# Side-chain recognition between a minibinder and a methyltransferase

The target was release factor glutamine methyltransferase from Bacteroidota.

Target sequence: MQAQSITNKYKQVTTKLLPFYPLAEAQAMARLLIEKTTGIRVHDAISDPKLLLSVSQNMLIDQYVDELKLQKPIQYILGETEFFGIRFKVNPSVLIPRPETEELVNWILSNDKTGFPNVLDIGTGSGCIAIAIANNLPAAKVFAIDISAEAIAIAKENSMNANTSISFAQADILAIPKELKGSPFDIIVSNPPYVRESEKNTMQPNVLNNEPKSALFVSDSNPLVFYTAIAKTAKANLKPNGWVYCEINEALGKETADVFSKMGFTGIEIKKDINGKDRFIRAKLDA

Starting minibinder: SSFYRRPIDEKEVEEVRKAIKKKDPEALPYYEKLVEQLRKARDGEDLNITQEEIDEIFVVLFKFLKKLKSGKEEKIKEILLRHLTRFNNAVKNN

The two are predicted to dock like this:
């Protein structure tokens, strides 16, 4: 079997992916596959054409390309992703962290005045929100819950790898967790399931077919079920003047705001994401 | 970054062994070598394996992987690919 240069492999992979992906995406995927398989950046290989793939590396990259042609998410193929500058392990048991969710973390960080808030992350998944907060506010006391034991296991691993100290518990927010009773938080944050079943056809096939449906979907008849549960939890567990932050369905911003308003929250604010869509809400529990 | 030692799911290992014994028993010694290396990496031991031996493991096990059918055997395919990926991660930095 003939040894292949990294630069020739990059061109070959890009060409193979073009029928399935736009050029810029195919190029980014090719660079990522090669870097994660070899530990060598394609940019560095350009300056050293003697850098060759082993037989095993070449075969592994070809298998990853076959998986990408089936439109499996590259993050699941590689078992990892980047969020807020931090590397996270992911698998199909957790949602792949979204770029817009970084804006939710930024919104929290830019509004915290103390540097040491008590924080609850509801539906933590890979741990991405909780870990990003803990990494940027080392004095924060961060708690994270998820109904999925598999998600909690991955979030714990990610927290250890990021050198963060976070208290994790498996809990169902719809059953009002006993672990939270009387626990005062400055901030409660959640990216809950919010996509209605009738909206499923608007999703990219790689998301619809590969990511956990329980992390994505709610019934059309009760689409705000998680926001109701989050608001109840926040009312019971936020400190006076504490804030709840959520990612939301852009189509249901007013309805979500009404959930918080009817429960006595104030300071309700809807914020747009980088694509100009209503994506985030916050609400305050007055003293 | 801190060293992290991940466990190996022995139930998954046994599922792959059974599938190899059934469909390609000649690949079994190569899978056993792979599992041995994963255990060494888990335990923080230096991997004493040549590139020629690494390549041979991949060649044999990818031939087995290509025999696995979509649907019925997709779980075995996913497990084996994760083991091969983990093995590559352990050896690429050695």

All structures and outcomes were computed rather than measured, so each statement about binding is a prediction from a modeled interface.

## Helices 3 and 4 against target residues 36–39 and 54–63

The first variant, D55E in binder helix 3, scored far below the starting design, which remained the reference. D55 had rested against target V55 and hydrogen-bonded to both the backbone and side chain of target S56. Glutamate kept only the V55 contact, probably because its extra methylene carried the carboxylate out of position.

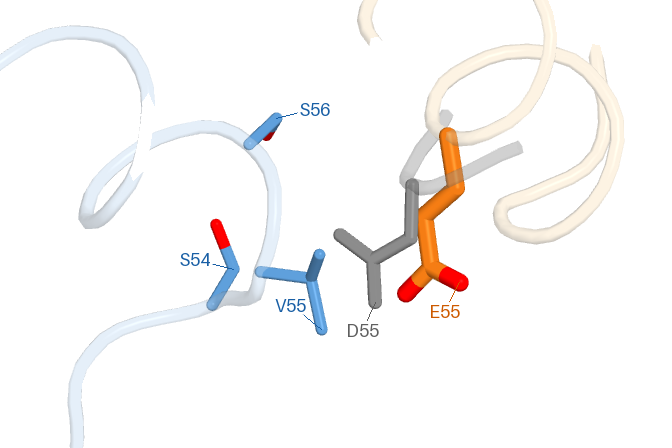
D55E, with the old side chain in gray, the new one in orange and target S54, V55 and S56 in blue. Dashes in these pictures mark polar contacts in a single prediction; the text follows the consensus of the predictions, so the two can differ.

D55W was strongly disfavored by the calculation. No reliable binding geometry emerged, although a bulky indole would not be expected to accept the hydrogen bonds that aspartate received from target S56.

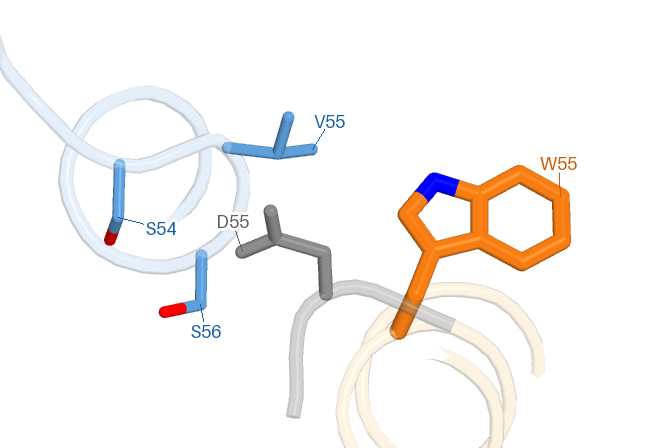
D55W beside target S54, V55 and S56.

K92I, near the end of helix 4, was predicted to be beneficial and became the reference. Lysine had hydrogen-bonded to the backbone of target K36, whereas isoleucine lay against target T38. A compact nonpolar contact may have been worth more than a bond made by a flexible, readily solvated side chain.

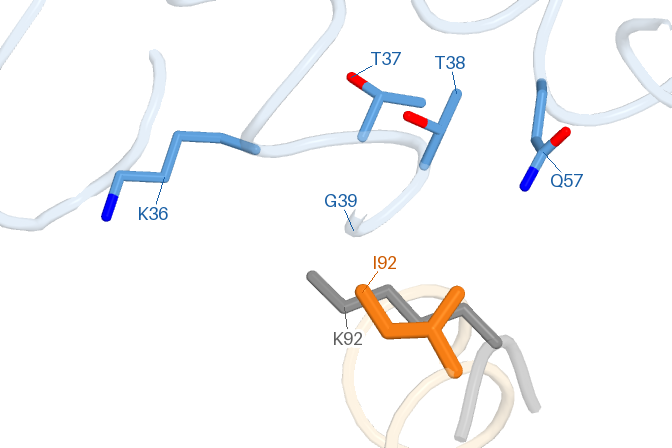
K92I with target K36 to G39 and Q57.

V59A/L65M, both in helix 3, was predicted to be neutral and was not retained. Alanine still touched target M59, and methionine pressed more closely on target Q63, but binder K66 lost its hydrogen bond to Q63. Small gains and losses may have canceled.

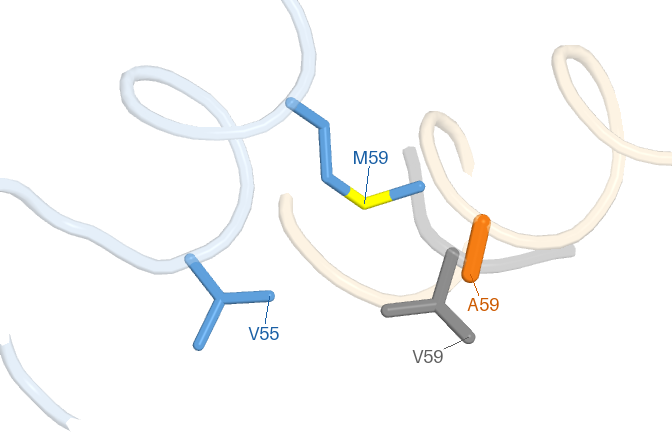
V59A beside target V55 and M59.

N88H, in helix 4, was markedly inferior by the score. Histidine preserved asparagine's hydrogen bond to the backbone of target T37 and its contact with target L60, and added packing against T37. In helix 3, binder Q51 gained a hydrogen bond to target S54, but binder V59, F62 and K66 lost contacts with target M59, L60 and Q63, respectively. The larger ring may have shifted the neighboring helix.

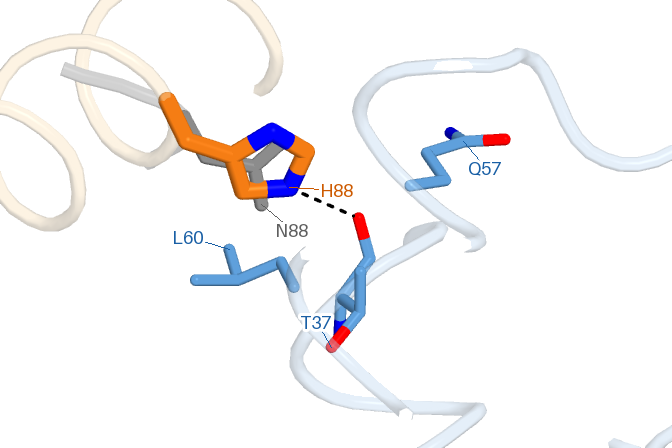
N88H among target T37, Q57 and L60.

## The helical face from target S54 to K72

F62L/K77R scored above the reference and replaced it. In helix 3, leucine kept phenylalanine's contacts with target M59 and Q63 while giving up L60, and binder L65 settled against Q63. In helix 4, where lysine had lacked a stable partner, arginine formed a salt bridge with target E67, despite the nearby positive charge of target K72. The bridge was a plausible source of the gain, but neither substitution was tested alone.

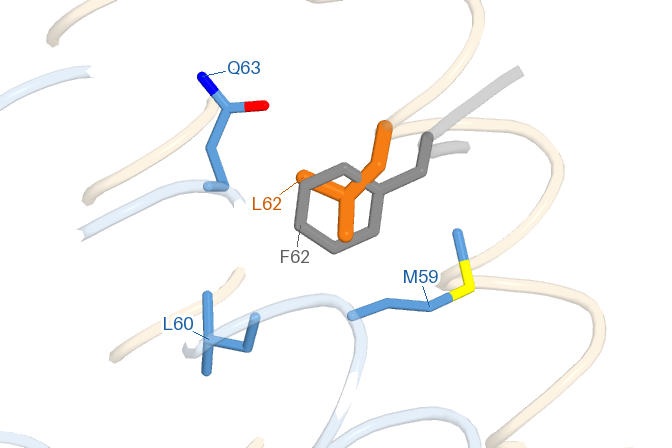
F62L against target M59, L60 and Q63.

R77E/I92H was predicted to be severely damaging. Reversing the charge removed the bridge from position 77 to target E67, which paired with binder K69 instead, and binder L65 left target Q63. Histidine met target Q57, whereas I92 had by then only grazed the surface. An acid probably suited the vicinity of E67 poorly, although the histidine may have shared the blame.

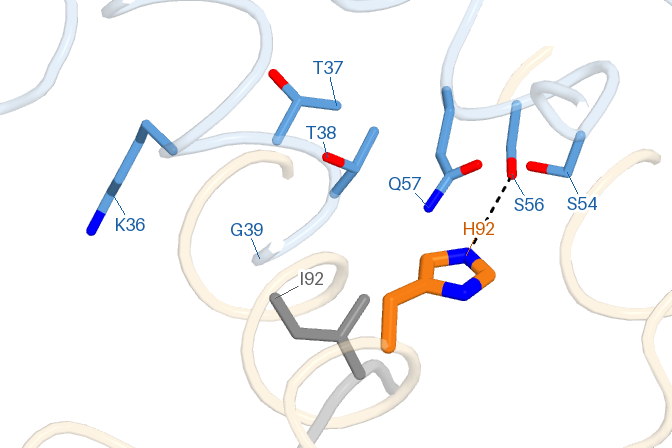
I92H with target K36 to G39, S54, S56 and Q57.

The calculation heavily disfavored F58R/R77N, for which it found no dependable pose. In the reference, F58 of helix 3 had covered target S56 and L60, and R77 had paired with target E67. Placing a charge against a leucine while removing a salt bridge could have undermined both helices, but the two effects could not be separated.

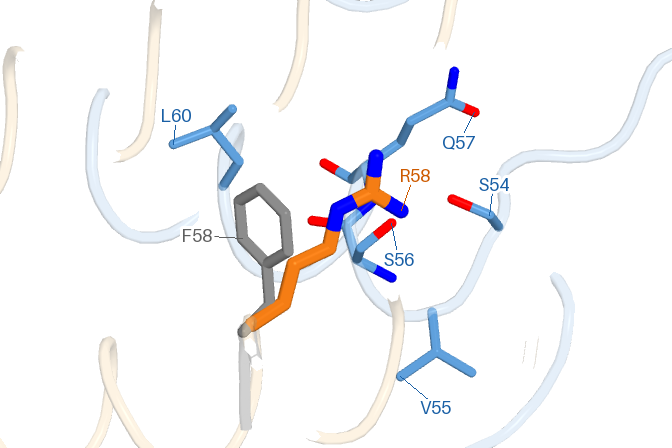
F58R, with the variant laid onto the earlier design's pose, near target S54 to Q57 and L60.

Q51D, in helix 3, scored about level with the reference and was set aside. Glutamine had only brushed target S54 and S56, and aspartate held no lasting contact, so there was apparently little to lose. Elsewhere, binder F3 reached target F88 and K89 without evident benefit.

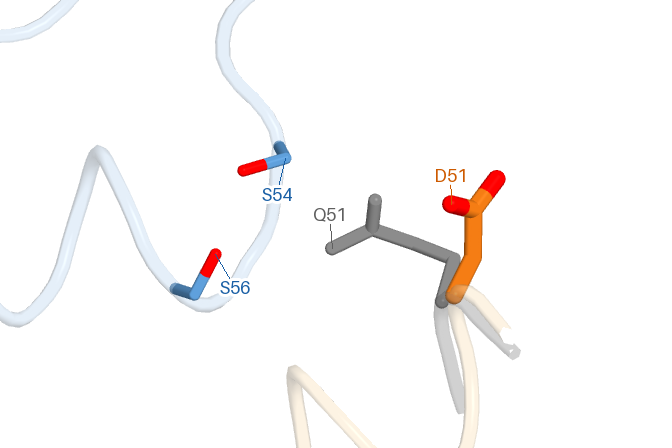
Q51D near target S54 and S56.

S70F, in the loop between helices 3 and 4, was predicted to be tolerated, leaving the reference unchanged. The ring rested on target L70, which serine had scarcely reached, and binder R6 gained a contact with target K89. This added packing may have been too exposed to matter.

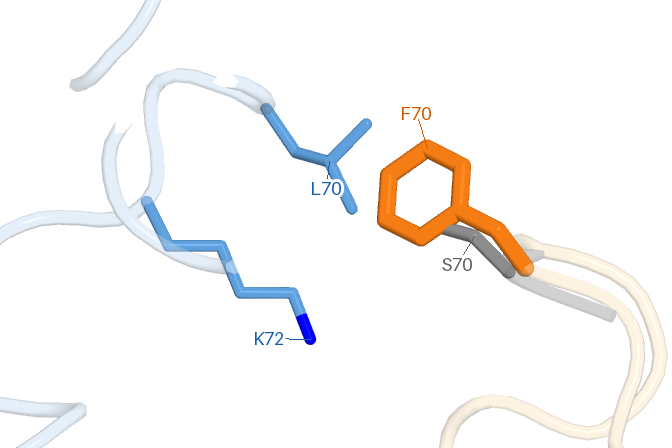
S70F beside target L70 and K72.

## The central patch around target L60 and Q63

L62S/L81Y scored far below the reference and yielded no trustworthy complex. Binder L62 had contacted target M59 and Q63, while L81 in helix 4 had lain across target Q63, Y64 and E67. Serine offers much less nonpolar surface and tyrosine demands more room, so either could have spoiled the fit.

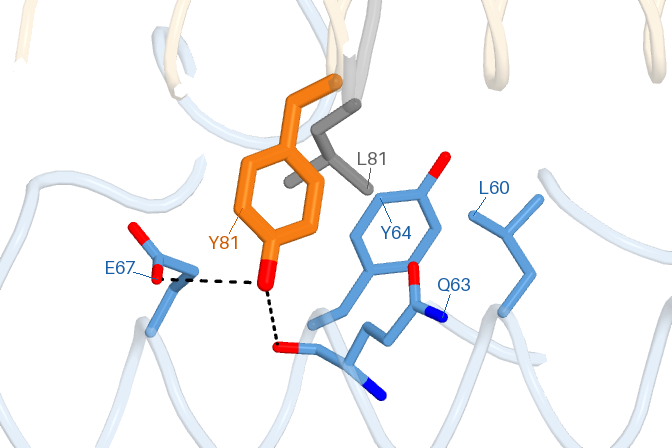
L81Y among target L60, Q63, Y64 and E67.

For R6Y/N88D the prediction was neutral, and neither substitution was kept. Tyrosine in the N-terminal loop replaced a like-charge approach to target K89 with packing, and binder F3 engaged target E80, F88 and K89. Aspartate fitted against target T37 and L60 but lost the backbone hydrogen bond, as expected without an amide donor. Gains in the loop may have offset that loss.

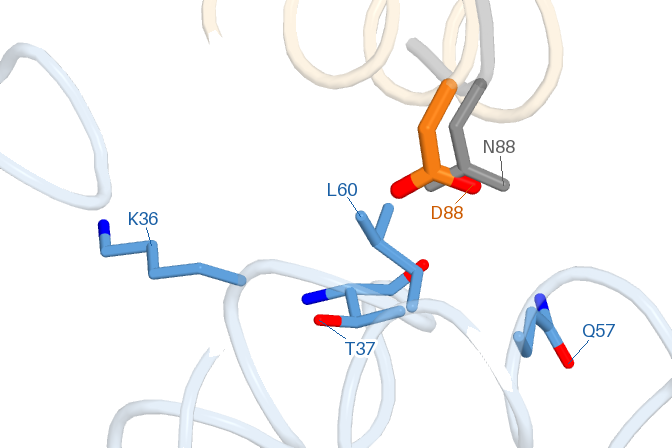
N88D with target K36, T37, Q57 and L60.

L65A was neither superior nor inferior by the score and was not carried forward. Shortening this helix 3 side chain removed its contact with target Q63, and the hydrogen bond from binder K66 to Q63 also vanished. Binder S2 gained a hydrogen bond to target N161, and binder E78 a salt bridge to target K72. Either these compensated or L65 contributed little.

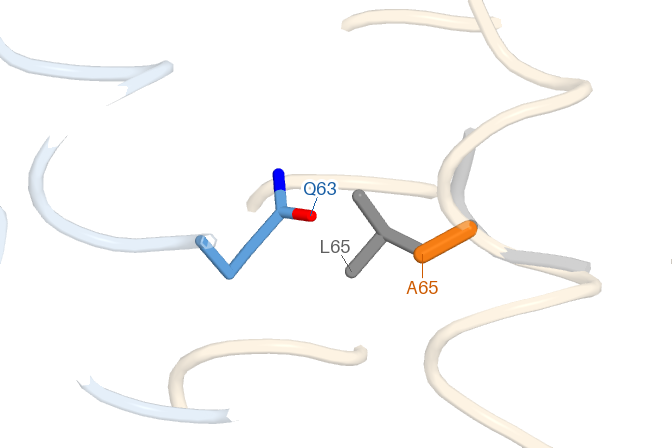
L65A beside target Q63.

L81I was predicted to be tolerated, without displacing the reference. Isoleucine kept the contacts with target Q63 and E67 and lost that with Y64, suggesting that an aliphatic group of this size sufficed despite different branching.

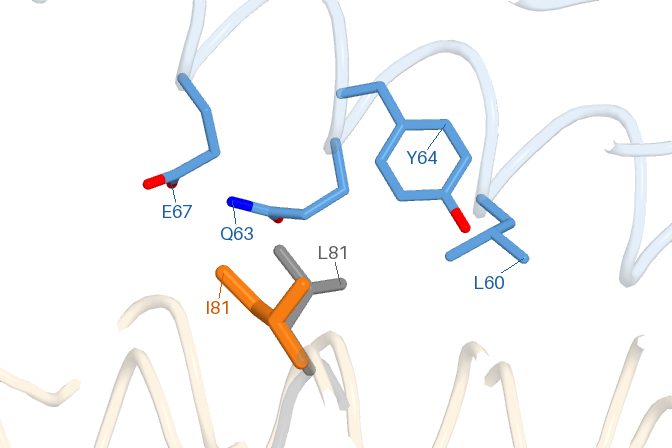
L81I among target L60, Q63, Y64 and E67.

## The target strands and the loop at G79

F3W/R82H was predicted to be advantageous and became the reference. Neither original residue had held a steady contact. Tryptophan, in the N-terminal loop, spread across target E80, R87, F88, K89 and N161. Histidine, in helix 4, hydrogen-bonded to the backbone of target Y76 and lay against target G79. A broad indole can cover the aliphatic stems of charged residues, and glycine leaves room for a ring to approach the backbone. Either contact, or both, may have outweighed the loss of packing between binder L81 and target Q63.

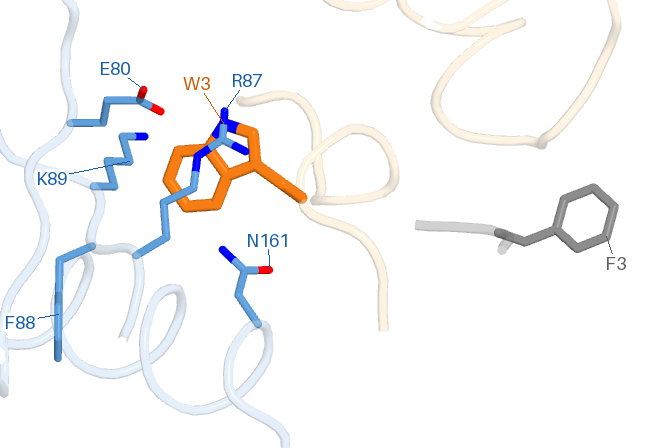
F3W, with the old binder laid onto the new pose, against target E80, R87, F88, K89 and N161.

## The backbone sites at target T37 and S56

N88W was inferior to the reference by the score. Tryptophan kept the bond to the target T37 backbone and the contact with L60, and added packing against target T37, S56 and Q57. However, binder D55 lost its bond to the S56 backbone. As with histidine, a ring at position 88 appeared to gain contacts at the expense of helix 3.

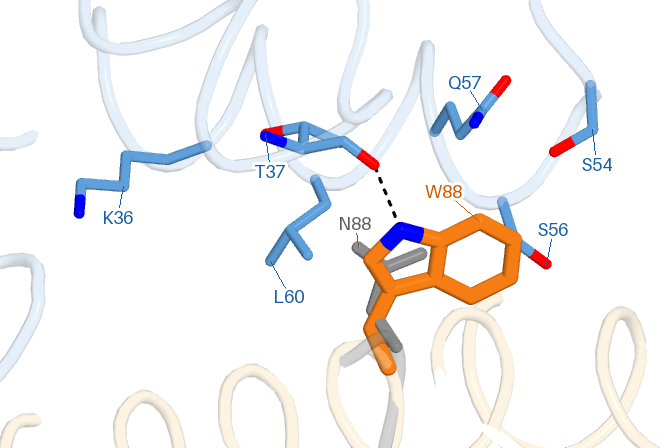
N88W with target K36, T37, S54, S56, Q57 and L60.

D55E, repeated on the current reference, was predicted to be neutral and was not adopted. Glutamate again kept target V55 and lost the hydrogen bonds to S56, so local contacts did not explain the contrast with its earlier large penalty. The broader interface may have depended less on this one site.

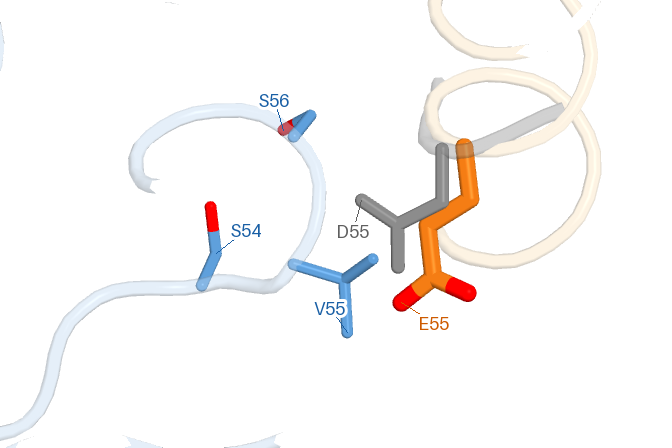
D55E on the later reference, beside target S54, V55 and S56.

## The assembled interface

The best design carried F3W/F62L/K77R/R82H/K92I. It scored far above the starting design, and its interface was predicted with confidence.

Final sequence: SSWYRRPIDEKEVEEVRKAIKKKDPEALPYYEKLVEQLRKARDGEDLNITQEEIDEIFVVLLKFLKKLKSGKEEKIREILLHHLTRFNNAVINN

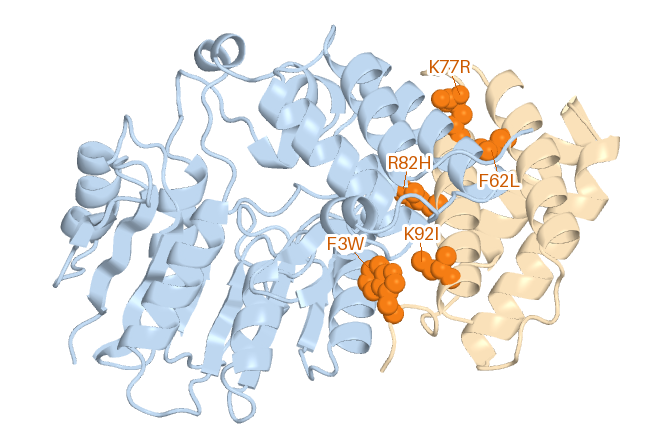
The final complex, with the target in pale blue, the binder in pale orange and side chains that differ from the start as orange spheres.

The predictions favored a nonpolar center, with binder F58, V59, L62 and L81 covering the target helix from S56 to E67. Isoleucine was tolerated at binder position 81, whereas the paired substitutions containing arginine at 58, or serine at 62 and tyrosine at 81, were strongly disfavored.

Around that center, the favored design used short polar side chains: binder D55 bonded to target S56, T85 to target Y64 and N88 to the target T37 backbone. Rings at 55 or 88 were best avoided, and glutamate at 55 was tolerated only in the later design. Binder K66, E74, R77 and R6 supplied opposite charges to target D66, K72, E67 and E157, respectively. Both variants that removed R77 scored far lower, although each carried a second substitution.

At the edges, the calculation preferred isoleucine to lysine at binder position 92, even though its packing did not persist. It also favored W3 together with H82, reaching the target strands and the backbone near G79. Extra contact alone was a poor guide, bringing no predicted gain at position 70 and accompanying a loss at 88, where existing hydrogen bonds from helix 3 gave way.